# Mutating a minibinder against an S4 domain protein

The binder covered a broad surface of an RNA-binding S4 domain-containing protein from Bacteroidota. Hydrophobic patches on the target's helices and loops lay beside strands bearing charged side chains, and the 63-residue minibinder met them with three helices.

Target sequence: MNTFQDKFRVDKWLWCVRIFKTRSIATQACEQGKILLNDQPAKASRVVRENDIVSFRRQGLTRKYKVLALPKSRIGAKLLPDYMTELTDPAELEAYFARTKRVTIFRDPGTGRPTKRERRALDDFLDDI

Starting binder: QPINLFQVINYYRRYASSKRFREVLEKIKRYVLSNEDFDDDTFDAYSYIRLLLDKLDEAEANQ

Computed backbone of the complex, before any changes:
């Protein structure tokens, strides 16, 4: 049950679920018309409810999220699955990762196999986490 | 040098069985969600993991 003093602003929700690093950045994105709530541009004070769809553009990709719950404050990452789920088109999301993510120390020489040393490093990483 | 999560995920996507790949994805998911410095790259890694888990679920349902 929402009180009308606790009506949840979209800029707050964006910050609470870590889409934006600070509340101010979230507010600014809303005021610049970059945030859509149910496909309509949303000012920062626009009230968000469960099952609303929030969308915005990021690096050439329109990201979409369903609001699952309204947090009381900025949440830790382990709680994210309780508050949102991603609805971004899967094909567009995969293309985004293909173009924006870089190879680091485990270089893939095109389609070649990783070295024995690289495979061991991957296994060690998995063992450590 | 820091581990590139997308490279790790893509390695197991290509070379592991579906069962092992799911296990790796679930382990990396828990690691990412426990990260105190959850940043844009970590947020994107989480989105990628969810995308891949959904693909595994779809493949299993169609078998």

Nothing here was measured: all structures and binding effects were computational predictions. At each step, a script mutated the best binder so far, called the parent sequence.

## Step 1: Positions 47 and 50

Ser47 to Phe and Arg50 to Gln changed helix 3. The serine had hydrogen-bonded to the target's Arg63 and Glu86 and touched its Phe97; the arginine had no lasting partner.

Under this variant, the predicted interaction was disfavoured. Phe47 lay against the target's Tyr65, Met84 and Glu86, while Gln50 stayed free. The new packing probably did not repay the lost hydrogen bonds.

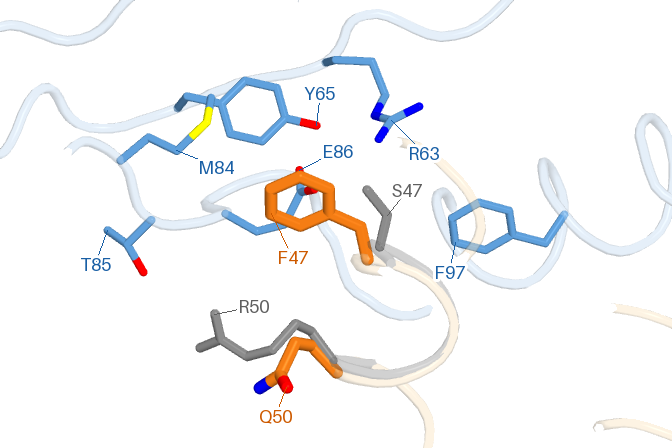
Ser47 to Phe and Arg50 to Gln near the target's Arg63, Tyr65 and Glu86, with old side chains gray, new ones orange and target residues blue. Here and below, any dashes link polar atoms that lie close in one sampled model; the text follows the consensus of the predictions, so the two can differ.

## Step 2: Positions 7 and 47

Gln7 to His replaced a helix 1 contact with the target's Val103, and Ser47 to Arg replaced the hydrogen-bonding serine.

I'd call this pair a heavy loser for predicted binding. His7 lost its hold. Arg47 formed a salt bridge with the target's Glu86 but pressed against its Arg63, where repulsion may have outweighed that gain.

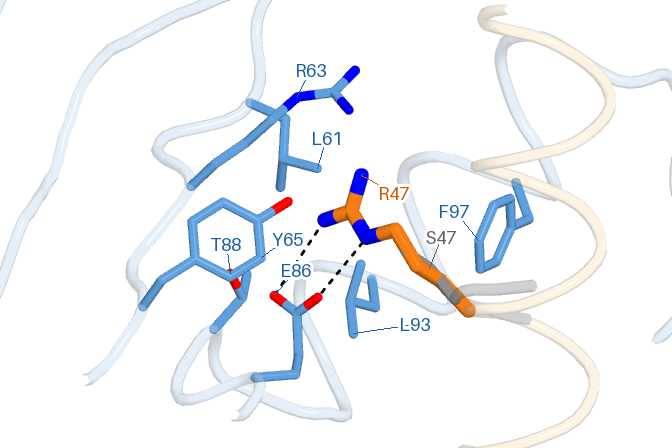
Ser47 to Arg beside the target's Arg63, Tyr65 and Glu86.

## Step 3: Positions 14, 27 and 32

This step combined Arg14 to Gln, Lys27 to Ser and Val32 to Tyr. Lys27, in helix 2, had hydrogen-bonded to the target's Leu126 backbone and rested on its Ile129. Arg14 and Val32 only grazed the target's Asp108 and Ala77, respectively.

Following these mutations, the modelled complex showed severely impaired binding. No reliable arrangement emerged, so the cause was uncertain, though serine was probably too short to replace lysine's contacts.

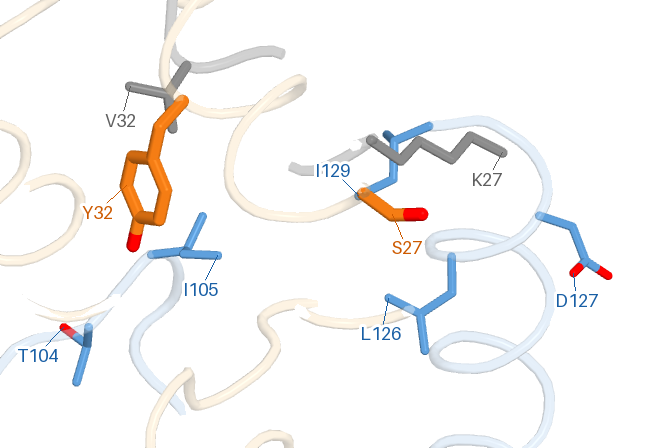
Lys27 to Ser and Val32 to Tyr, with the target's Leu126, Asp127 and Ile129.

## Step 4: Positions 43, 46 and 48

Phe43 to Trp, Tyr46 to Ala and Tyr48 to Trp all altered helix 3. Phe43 had nestled among the target's Ile19, Tyr65 and Met84, Tyr46 had brushed its Pro81, and Tyr48 had leaned on its Phe97.

Applied together, they were predicted to be highly detrimental. Trp43 additionally reached the target's Arg18 and Leu80, Trp48 kept the old contact, and Ala46 made none. The contacts did not explain the drop, though the larger rings may have fitted poorly.

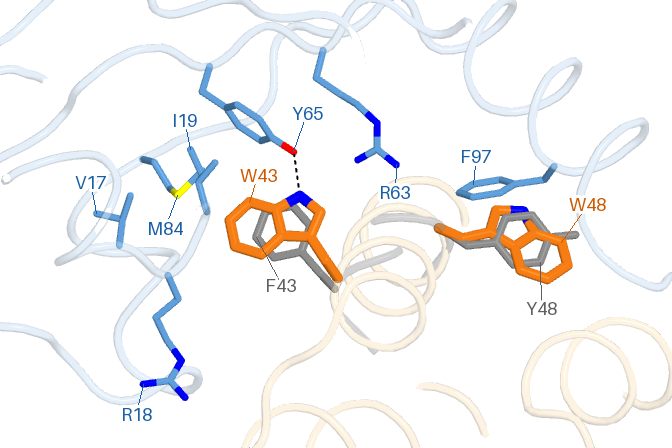
Phe43 to Trp and Tyr48 to Trp, with the target's Ile19, Tyr65, Met84 and Phe97.

## Step 5: Positions 1, 12 and 47

Gln1 to Ser changed the free terminus, alongside Tyr12 to Arg and Ser47 to Asp. Tyr12 had covered the target's Leu122 and Leu126 and hydrogen-bonded to its Asp123, while Ser47 linked its Arg63 and Glu86.

Here the computed interaction was strongly disfavoured. Arg12 paired with the target's Asp123 but left its Leu122. Asp47 bonded to the target's Arg63 and Tyr65 but sat near its negative Glu86. Lost hydrophobic cover and repulsion plausibly both contributed.

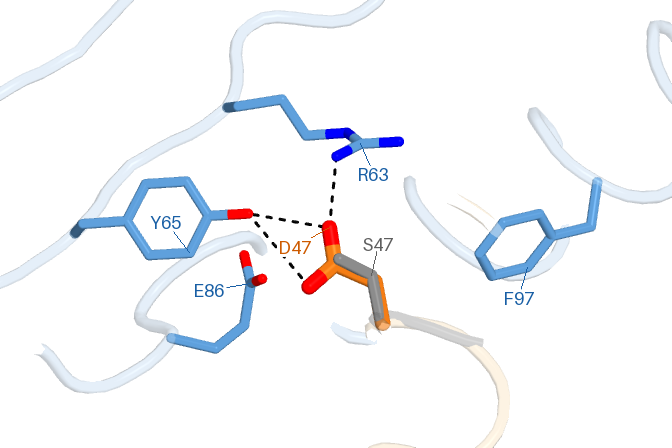
Ser47 to Asp among the target's Arg63, Tyr65 and Glu86.

## Step 6: Positions 43, 46 and 50

Phe43 to Tyr added a hydroxyl within the target's Ile19 and Met84 pocket. Tyr46 to Arg and Arg50 to Phe replaced residues with marginal and no regular contact, respectively.

I'd call the trio a loser for modelled binding. Tyr43 hydrogen-bonded to the target's Val17 backbone, Arg46 met its Leu80, and Phe50 found nothing. Burying a hydroxyl may have cost more than the bond returned, but no mutation was isolated.

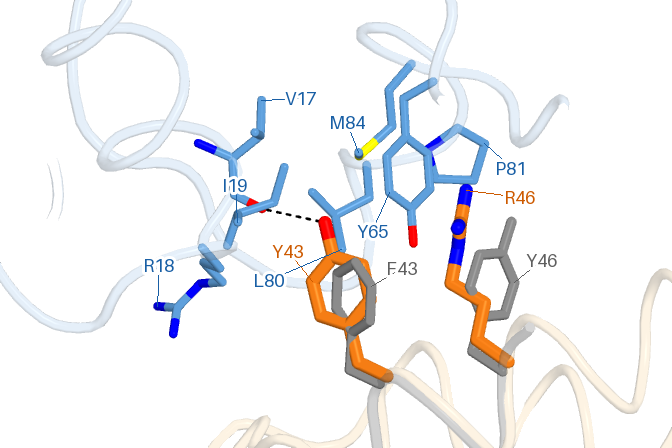
Phe43 to Tyr and Tyr46 to Arg near the target's Val17, Ile19 and Leu80.

## Step 7: Positions 11, 43 and 48

Tyr11 to Phe altered a helix 1 ring touching the target's Pro114, Arg119 and Leu122. Phe43 to Glu changed the pocket residue, and Tyr48 to His changed a partner of the target's Phe97.

Following these changes, predicted binding was badly impaired, and the binder could not be placed with confidence. Putting a charge into a largely hydrophobic pocket was the likeliest cause.

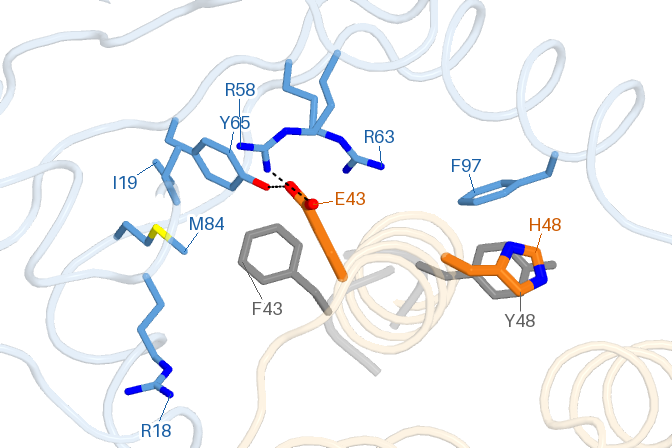
Phe43 to Glu and Tyr48 to His, with the target's Ile19, Met84 and Phe97.

## Step 8: Positions 3, 19 and 41

The mutations were Ile3 to Pro, Lys19 to Glu and Asp41 to Tyr. Ile3, in the opening loop, had touched the target's Phe125, Lys19 had no partner, and Asp41 had formed a salt bridge with the target's Lys101.

The set was predicted to be beneficial and became the parent sequence. Pro3 retained its contact, Glu19 and Tyr41 made none, and the binder's Leu51 gained the target's Leu93. Proline may have stiffened the loop, but the contacts offered no clear explanation.

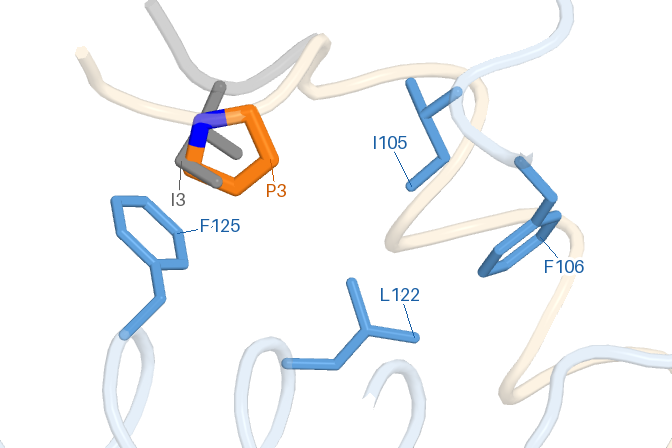
Ile3 to Pro near the target's Leu122 and Phe125.

## Step 9: Positions 5, 7 and 47

Leu5 to Asp, Gln7 to Leu and Ser47 to Asp came next. Leu5 had rested on the target's Phe125, Gln7 was now unengaged, and Ser47 still bonded to the target's Arg63 and Glu86.

Under this variant, the predicted interaction was heavily disfavoured, with no dependable binding geometry. Aspartate probably suited neither the aromatic patch nor the space beside the target's Glu86.

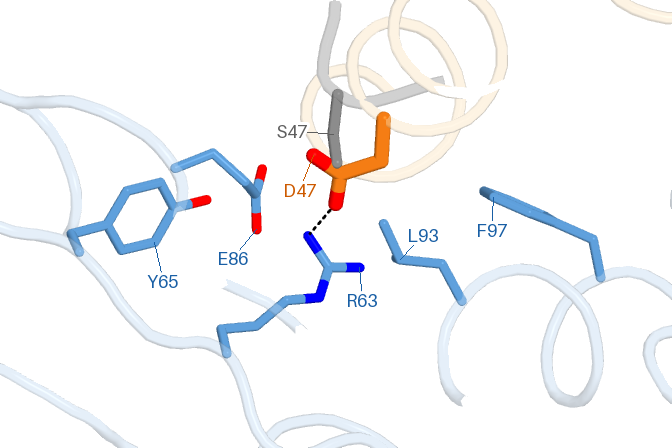
Ser47 to Asp, with the target's Arg63, Tyr65 and Glu86.

## Step 10: Positions 3, 4 and 14

Pro3 to Tyr changed the loop's contact with the target's Phe125. Asn4 to Asp and Arg14 to Glu replaced residues without stable partners.

I'd call these roughly neutral for predicted binding, and the parent sequence stayed. Tyr3 spread onto the target's Ala121 and Leu122, and Glu14 met its Ile105 and paired with its Arg107. Losses elsewhere, including the binder's Tyr11 leaving the target's Arg119, may have offset the gains.

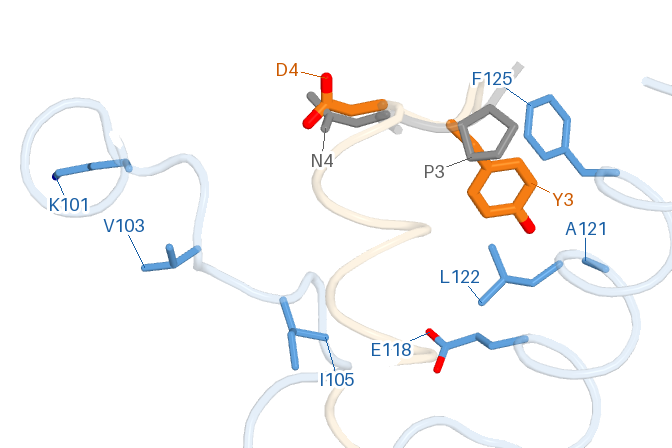
Pro3 to Tyr and Asn4 to Asp near the target's Ala121, Leu122 and Phe125.

## Step 11: Positions 43 and 47

Phe43 to Trp and Ser47 to Phe enlarged both the pocket residue and the serine linking the target's Arg63 and Glu86.

The modelled complex showed greatly impaired binding. Trp43 hydrogen-bonded to the target's Tyr65, and Phe47 lay against that same ring without serine's hydrogen bonds. Bulky neighbours one helical turn apart may have crowded the site.

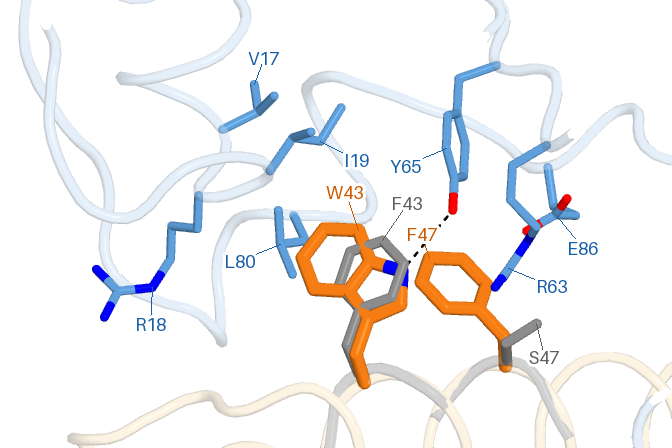
Phe43 to Trp and Ser47 to Phe around the target's Ile19, Tyr65 and Glu86.

## Step 12: Positions 54 and 58

Asp54 to Arg and Glu58 to Ala removed acids late in helix 3, neither in regular contact with the target.

The pair was predicted to be about neutral and was not kept. Arg54 only skimmed the target's Pro90 and Ala58 stayed clear, consistent with peripheral positions.

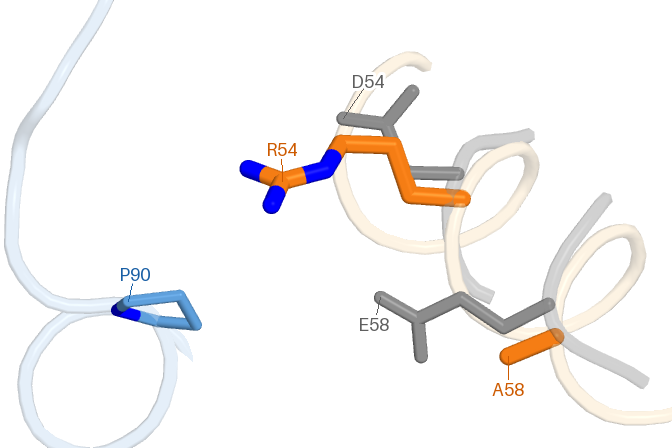
Asp54 to Arg and Glu58 to Ala, with the target's Pro90.

## Step 13: Positions 4 and 48

Asn4 to Tyr changed an unengaged loop residue, and Tyr48 to Trp enlarged the ring against the target's Phe97.

Under this variant, the computed interaction was disfavoured. Tyr4 remained free. Trp48 added the target's Glu94 and Val103, but the binder's Leu51 lost the target's Glu94 and Phe97, suggesting that the larger ring displaced its neighbour.

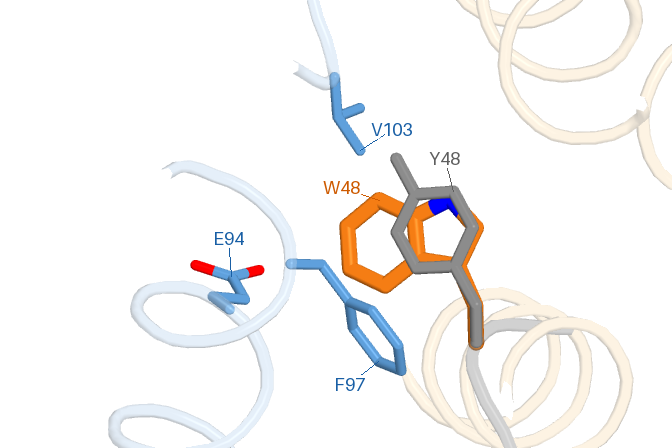
Tyr48 to Trp beside the target's Glu94, Phe97 and Val103.

## Step 14: Positions 42 and 54

Thr42 to Asp accompanied Asp54 to Arg. Neither original helix 3 residue had held onto the target.

I'd call this pair a predicted winner, and it became the parent sequence. Asp42 made no contact, Arg54 grazed the target's Pro90, and the binder's Phe43 gained the target's Arg18. Aspartate near the helix's start may have steadied it. Step 12 hinted that Arg54 did little, but neither mutation was tried alone.

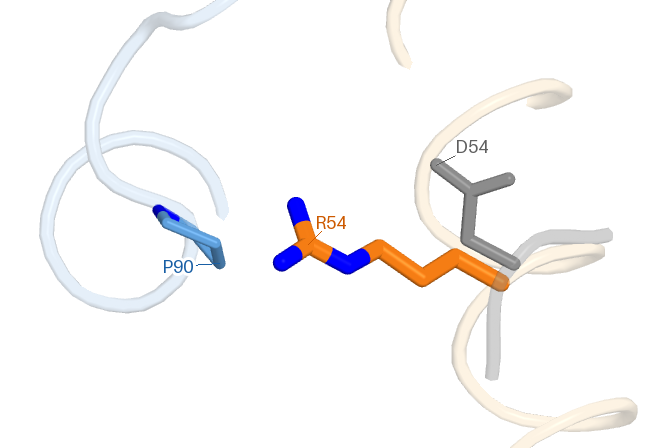
Asp54 to Arg near the target's Pro90.

## Step 15: Positions 15, 38 and 47

Tyr15 to Trp, Phe38 to Asp and Ser47 to Asn came together. Tyr15 had touched the target's Phe106 and Pro114, the loop residue Phe38 its Arg18, Ala77 and Leu80, and Ser47 its Arg63 and Glu86.

Following these mutations, predicted binding fell sharply. Trp15 traded the target's Phe106 for its Arg113, Asp38 disengaged, and Asn47 made only glancing contacts. The binder's Leu33 also lost its backbone bond to the target's Lys78, suggesting that removing Phe38 loosened this region.

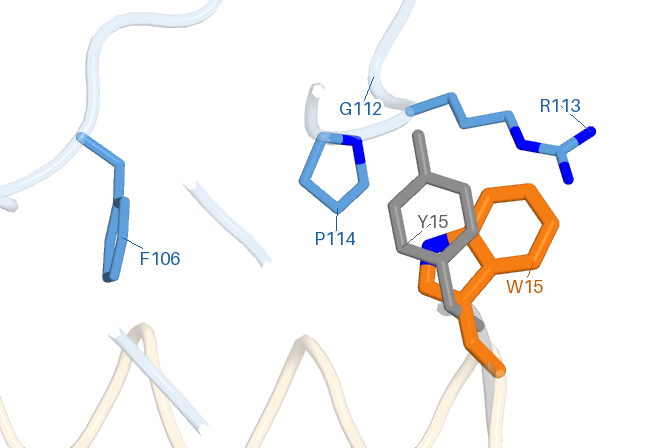
Tyr15 to Trp near the target's Phe106, Arg113 and Pro114.

## Step 16: Positions 10 and 44

Asn10 to Asp changed a residue brushing the target's Lys101. Asp44 to Glu lengthened an acid that formed salt bridges with the target's Arg63 and Lys101 and hydrogen-bonded to its Tyr96.

These were predicted to be roughly neutral and were not kept. Both positions lost the target's Lys101, but Glu44 held its Arg63 and Tyr96, which perhaps sufficed.

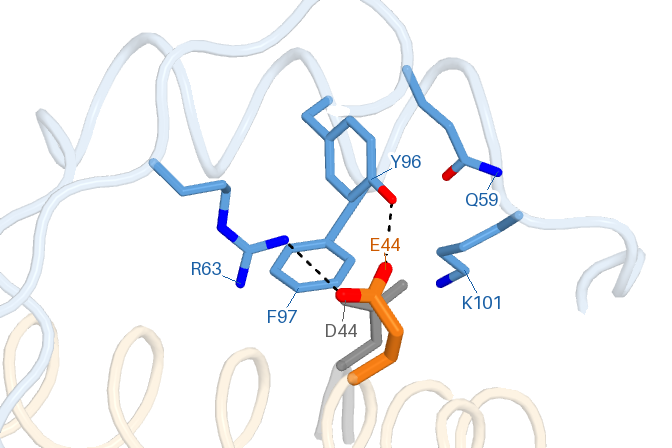
Asp44 to Glu among the target's Arg63, Tyr96 and Lys101.

## What this target wants

The best design came from step 14, with a confidently modelled interface and better predicted binding than the start. It carried Ile3 to Pro, Lys19 to Glu, Asp41 to Tyr, Thr42 to Asp and Asp54 to Arg.

Final binder: QPPNLFQVINYYRRYASSERFREVLEKIKRYVLSNEDFDDYDFDAYSYIRLLLRKLDEAEANQ

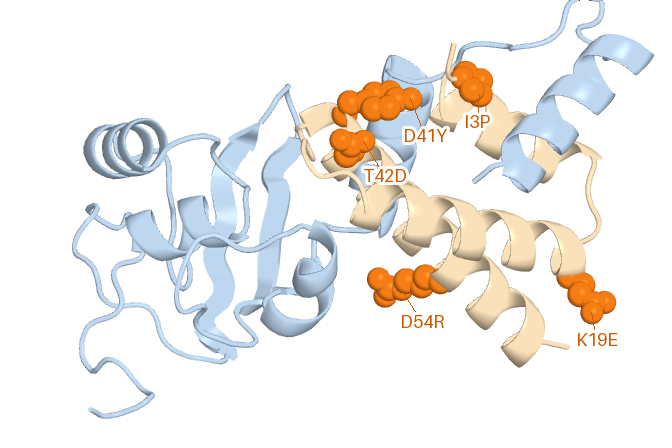
The final complex, with the target pale blue, the binder pale orange and side chains differing from the start as orange spheres.

The predictions favoured keeping the central contacts and varying the margins, although grouped mutations left individual effects uncertain. The binder's Leu5, Val8, Tyr11, Tyr12 and Tyr15 supplied hydrophobic cover around the target's Pro114, Leu122, Phe125 and Leu126, with the binder's long Lys27 reaching the Leu126 backbone. Phenylalanines at binder positions 38 and 43 covered the patch around the target's Ile19 and Leu80, while the binder's Tyr48 and Leu51 shared the target's Phe97.

At the polar site, the predictions favoured an acid at binder position 44 and a small, neutral serine at 47, between the target's Arg63 and Glu86. Every variant replacing the binder's Phe43, Ser47 or Tyr48 fared worse. The changes to avoid appeared to be charges on hydrophobic patches, charge or bulk at 47, and larger rings at 43 or 48, even when they added contacts.